Researcher: The target is a DUF2187 domain-containing protein from Secundilactobacillus.

Target sequence: MFVQKIMTGDFVKCSQDDQFKQPFFGRVCRVIGQQAVVEVLNFHFTDRQIVSTNDFYVTIPTKNLRRVKITKCQRPDLSS

Starting antibody Fv, numbered sequentially along each chain: VH: EVQLVESGGGLVQPGGSLRLSCAASGFTLEIRRIHWVRQAPGKGLEWVASILAVVDRIYYADSVKGRFTISADTSKNTAYLQMNSLRAEDTAVYYCARKGSSGGSGSFFAYWGQGTLVTVSS VL: DIQMTQSPSSLSASVGDRVTITCRASQSIYNWLAWYQQKPGKAPKLLIYSASSLQSGVPSRFSGSRSGTDFTLTISSLQPEDFATYYCQQNYNYYSQEKTFGQGTKVEIK

Modeller: Every structure and outcome here is a computed prediction, and none is a laboratory measurement.

Researcher: The first round is VH G100->S + VL W32->Y. How does it compare with the start?

Modeller: It is predicted to be neutral, so the start remains the incumbent. VH 100, in CDR-H3, makes no lasting contact as either residue. In CDR-L1, VL W32 lies against target Q49 and I50, while the smaller tyrosine reaches only Q49.

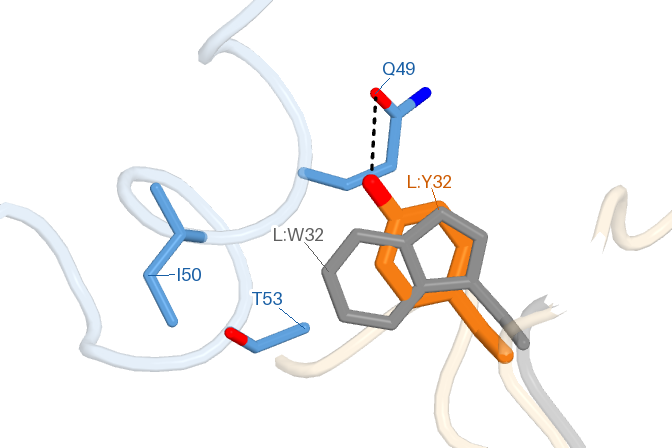
VL W32->Y near target Q49, I50 and T53, with the old side chain gray, the new one orange and target residues blue. Here and below, any dashes link polar atoms that lie close in one sampled model; a bond that most other predictions lack is treated as absent in the text.

Researcher: What about VH L52->F + VH S107->N + VL Y92->F?

Modeller: That outperforms the start in silico and becomes the incumbent. In CDR-H2, VH F52 keeps leucine's contact with target Y57 and extends to V37, a plausible fit for a larger hydrophobic side chain. VH N107, in CDR-H3, settles against target Q19 and I50, where serine only grazed I50. VL F92, in CDR-L3, still rests on target Q49 and adds a hydrogen bond to it from its own backbone. Meanwhile, VH R33 trades its salt bridge with target D55 for contacts with N54. No single change can take the credit.

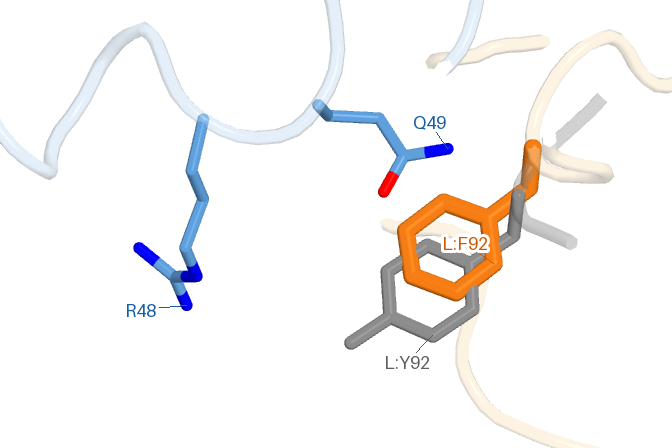
VL Y92->F beside target R48 and Q49.

Researcher: Next is VH F52->L + VH V55->Y.

Modeller: The predicted loss is large. In the incumbent, both CDR-H2 residues lean on target Y57, and VH F52 also covers V37. The variant cannot be placed reliably, so there are no new contacts to read. The start accommodated leucine, which makes crowding by the tyrosine a reasonable guess.

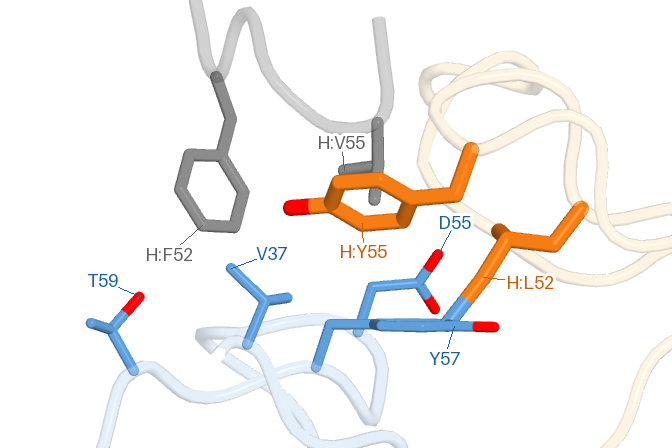
VH V55->Y + VH F52->L with target V37, D55, Y57 and T59.

Researcher: And VH R57->G + VL N93->K?

Modeller: It ranks far lower than the incumbent. VH R57, in CDR-H2, forms a salt bridge with target D55, hydrogen-bonds to its backbone and lies against Y57. Glycine loses all of this. VL N93 in CDR-L3 only brushed target T53, and lysine finds no stable partner. Removing the arginine is the likelier cause, and a new contact between VH S102 and target Q19 does not compensate.

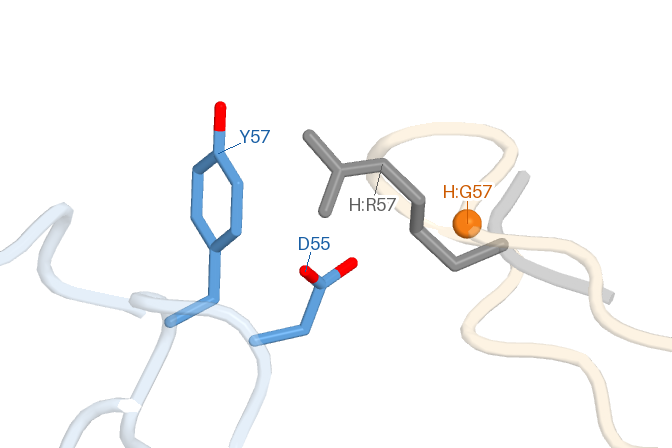
VH R57->G near target D55 and Y57.

Researcher: How does VH V55->I + VH R57->Q + VL N91->W fare?

Modeller: It underperforms in silico. VH I55 meets target Y57 as valine did, and VL W91 in CDR-L3 turns a glancing contact with target T53 into packing. VH Q57 hydrogen-bonds to target D55, but has no charge for a salt bridge and loses Y57. That may outweigh the added packing.

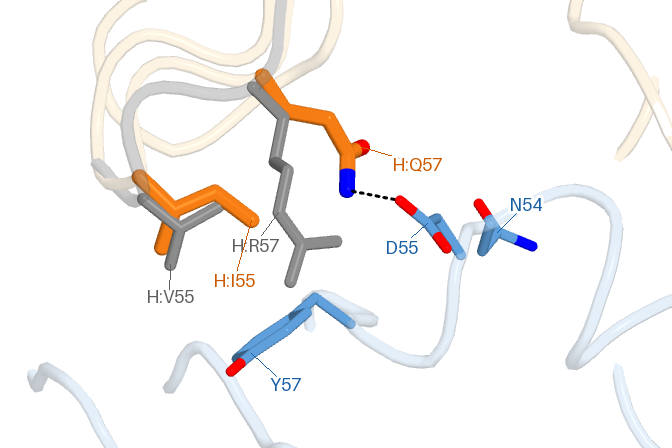
VH R57->Q + VH V55->I beside target N54, D55 and Y57.

Researcher: Take VH G104->Q + VL N91->P.

Modeller: This pair is predicted to be beneficial, and both changes carry forward. VH G104 in CDR-H3 hardly reached target D18, whereas glutamine hydrogen-bonds to it through its own backbone. VL P91 skims target T53, much as asparagine did, and VH R57 loses its contacts with target Y57 and the D55 backbone. Both changes restrict backbone freedom, so better loop shape is a possible explanation.

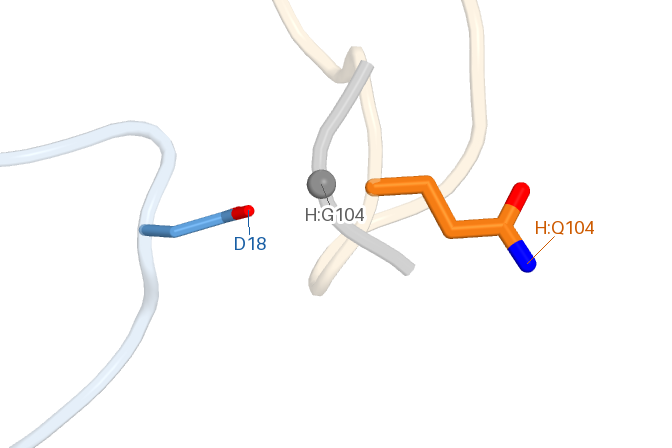
VH G104->Q near target D18, with the old binder laid onto the new pose.

Researcher: What happens with VH R33->Q + VH F52->M?

Modeller: The result is a predicted loss. VH R33, in CDR-H1, packs against target N54 and hydrogen-bonds to its side chain and to the backbones of N54 and Y57. The shorter glutamine retains only a hydrogen bond to N54. VH M52 keeps target V37 but gives up the ring contact with Y57. Either loss could matter.

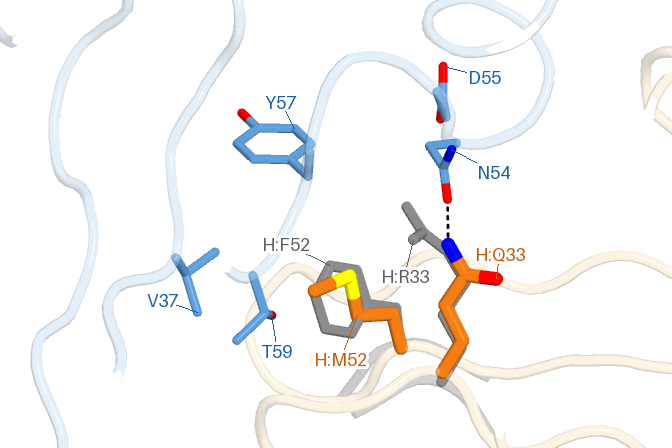
VH R33->Q + VH F52->M among target V37, N54, D55, Y57 and T59.

Researcher: And VH G106->Q + VL Y95->K?

Modeller: It ranks about level, and the incumbent stays. In CDR-H3, VH Q106 hydrogen-bonds to target D18 and packs against Q19, which glycine only grazed. In CDR-L3, VL K95 loses tyrosine's faint contact with target D55, while neighboring VL Y94 gains a hydrogen bond to D55. The additions bring no net predicted benefit.

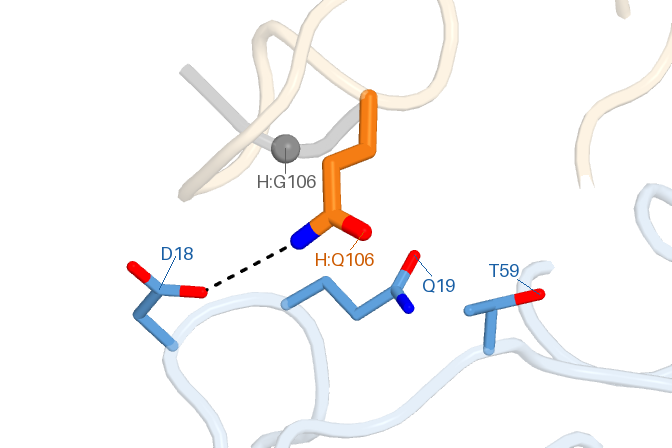
VH G106->Q with target D18, Q19 and T59.

Researcher: Now VL P91->K + VL Y94->W.

Modeller: Together they are predicted to be deleterious. VL W94 keeps tyrosine's packing on target T53, adds a hydrogen bond to its backbone and reaches D55. VL K91 brushes target I50 instead of T53, and VH N107 gains a hydrogen bond to target Q19. These contacts do not explain the drop, though losing proline might alter CDR-L3.

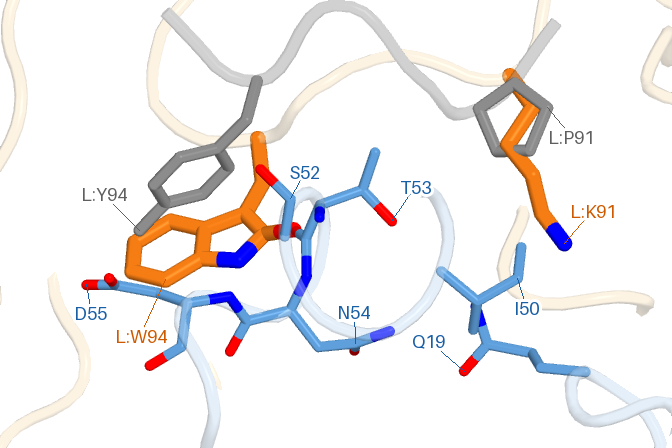
VL Y94->W + VL P91->K near target Q19, I50 and S52 through D55.

Researcher: What of VH R57->I + VH S102->N + VH N107->F?

Modeller: That underperforms badly in silico. VH I57 packs against target D55 and Y57 but cannot form arginine's salt bridge, although VH R33 picks one up with D55. In CDR-H3, VH S102 hydrogen-bonds to target D17 and Q19 and touches P61, while asparagine disengages. VH F107 covers target Q19 and I50 but loses the hydrogen bond to the Q19 backbone. VH F52 also leaves target V37. Nonpolar packing seems a poor substitute for these polar contacts.

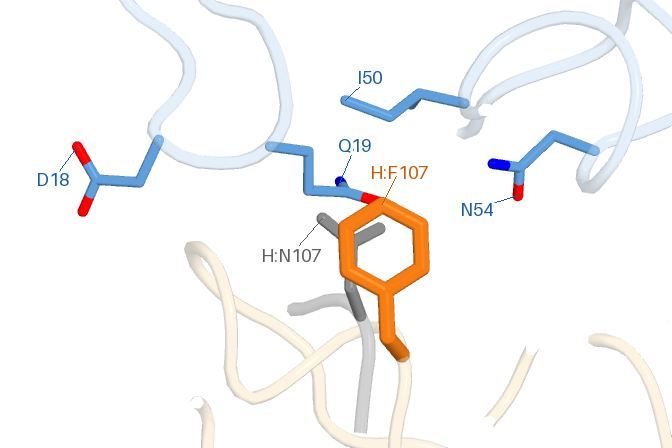
VH N107->F with target D18, Q19, I50 and N54.

Researcher: How about VH G100->S + VH G106->Y?

Modeller: It ranks lower. VH 100 again has no lasting contact. VH Y106 packs against and hydrogen-bonds to target Q19 and N54, far more than glycine did, so the contacts leave the loss unexplained. The serine appeared in a neutral pair earlier, which casts suspicion on the bulky ring.

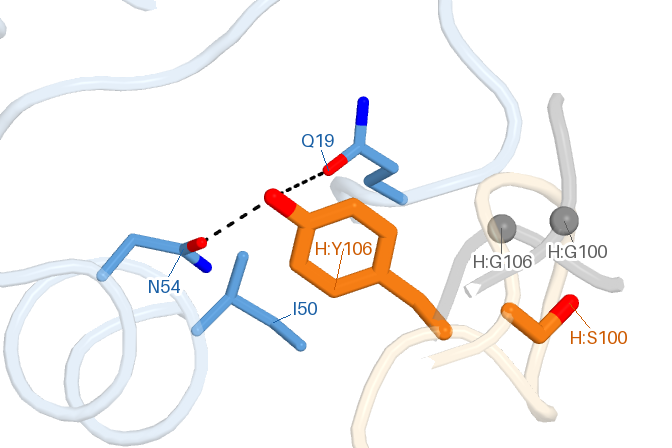
VH G100->S + VH G106->Y near target Q19, I50 and N54.

Researcher: Next, VH R57->K + VH Y59->H.

Modeller: This is a predicted gain, and it becomes the incumbent. VH K57 stays positive but packs against target D55 and Y57, while the salt bridge to D55 passes to VH R33. VH H59, also in CDR-H2, preserves tyrosine's hydrogen bond to D55 and adds packing. Farther away, VL Y30 gains contact with target T46, and VL W32 with target Q19. The smaller pair may let the whole Fv seat better.

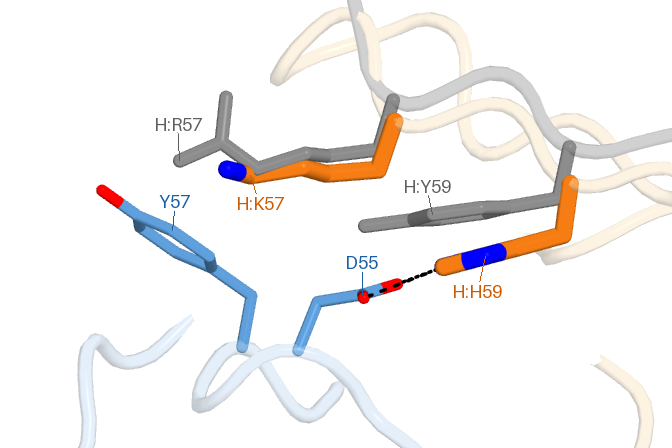
VH R57->K + VH Y59->H beside target D55 and Y57.

Researcher: And VH T28->S + VH S102->N?

Modeller: The pair underperforms the new incumbent in silico. VH 28, in CDR-H1, rests on target I32 either way. VH N102 touches target D17 and P61 but lacks serine's hydrogen bonds to D17 and Q19, and a new contact between VH R32 and target T59 does not make up the difference. Both variants with this asparagine lose those bonds, suggesting that the small hydroxyl fits better.

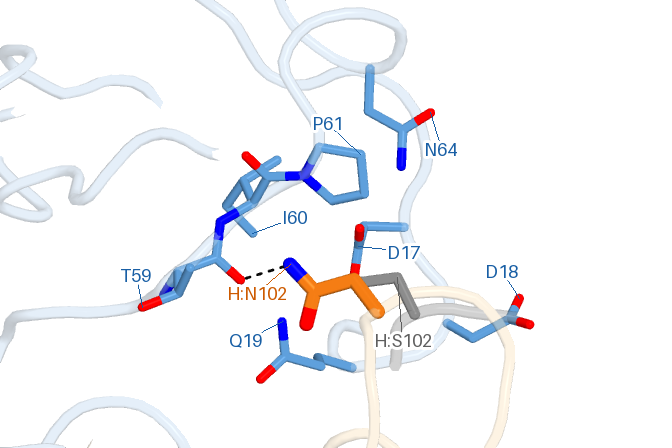
VH S102->N with target D17, D18, Q19, T59, I60, P61 and N64.

Researcher: What about VH T28->V + VL Y30->L + VL W32->M?

Modeller: There is no clear predicted difference, so the incumbent stands. VH V28 still meets target I32. In CDR-L1, VL Y30 lay against target K21 and T46, while leucine only skims T46. VL M32 keeps target K21 and I50 but loses tryptophan's Q19 and F20. A new hydrogen bond from the VH G106 backbone to target D18 may offset the thinner packing.

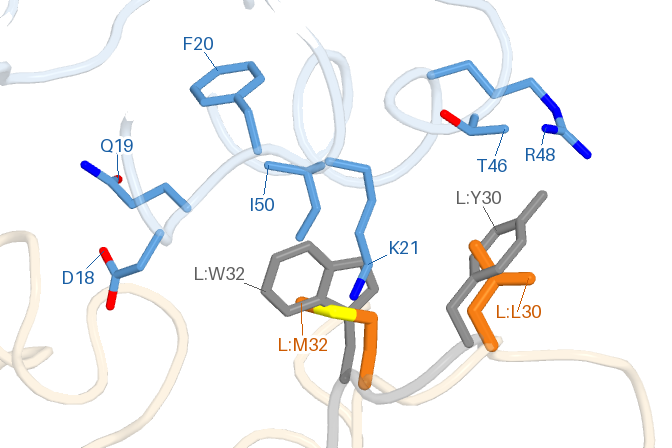
VL W32->M + VL Y30->L near target D18 through K21, T46, R48 and I50.

Researcher: Take VH H59->Y + VL Y30->G.

Modeller: It is predicted to be strongly deleterious. VH Y59 contacts target D55 much as histidine does, but VL G30 loses target K21 and T46. The D55 salt bridge shifts from VH R33 to VH K57, and VH G103 and VH N107 lose their hydrogen bonds to target D18 and Q19. The damage is widespread, and either change could trigger it.

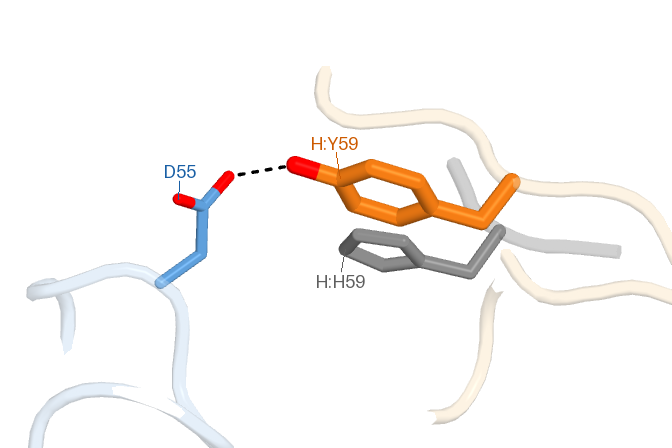
VH H59->Y beside target D55.

Researcher: And VL W32->Y + VL F92->Y?

Modeller: They come out neutral in silico and are not kept. VL Y32 holds target K21 and I50, giving up packing on Q19 and F20 but hydrogen-bonding to the Q19 backbone. VL Y92 lies against target Q49 and I50 just as phenylalanine does. The VH G106 backbone again bonds to target D18.

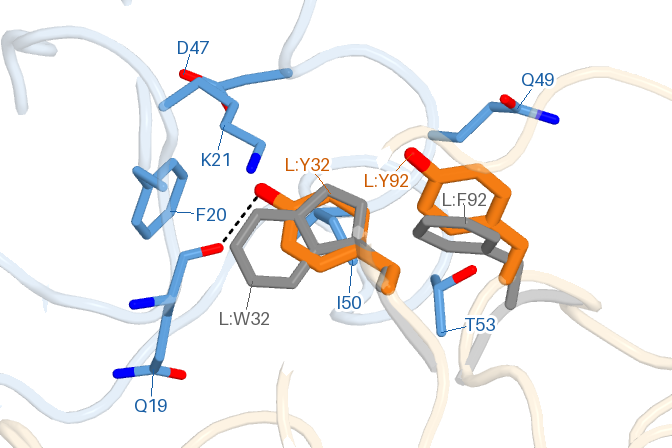
VL W32->Y + VL F92->Y with target Q19, F20, K21, D47, Q49, I50 and T53.

Researcher: Which design is best overall?

Modeller: The incumbent from round twelve, which ranks far higher than the start and has a confidently predicted interface. It carries VH L52->F + VH R57->K + VH Y59->H + VH G104->Q + VH S107->N + VL N91->P + VL Y92->F.

Final sequence: VH: EVQLVESGGGLVQPGGSLRLSCAASGFTLEIRRIHWVRQAPGKGLEWVASIFAVVDKIHYADSVKGRFTISADTSKNTAYLQMNSLRAEDTAVYYCARKGSSGQSGNFFAYWGQGTLVTVSS VL: DIQMTQSPSSLSASVGDRVTITCRASQSIYNWLAWYQQKPGKAPKLLIYSASSLQSGVPSRFSGSRSGTDFTLTISSLQPEDFATYYCQQPFNYYSQEKTFGQGTKVEIK

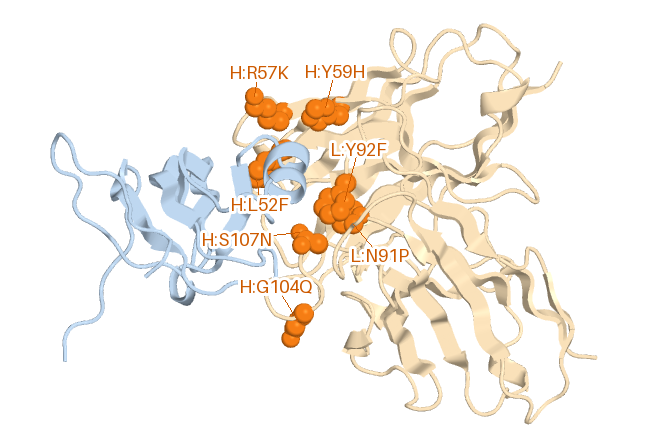
The final complex, with the target pale blue, the binder pale orange and side chains that differ from the start as orange spheres.

Researcher: What does this target want from a binder?

Modeller: The predictions favor hydrophobic cover for the target's I32, V37 and Y57, supplied by VH I31, F52, V54 and V55, with VH E30 pairing with target R30 alongside. Around target N54 and D55, they favor arginine at VH 33, a positive side chain at VH 57 and, alongside lysine there, histidine at VH 59. The target's D17 to Q19 loop suits small hydrogen-bonding partners: VH S102, VH N107 and the VH G103 backbone.

VL covers target K21, T46, Q49 and I50 with some latitude, accepting tyrosine or leucine at 30, tryptophan, tyrosine or methionine at 32, and phenylalanine or tyrosine at 92.

Since the changes came in groups, the cautions are inferences. The predictions disfavor uncharged residues at VH 57, asparagine at VH 102, glycine at VL 30, and large rings at VH 55, 106 or 107, even where a ring adds contacts.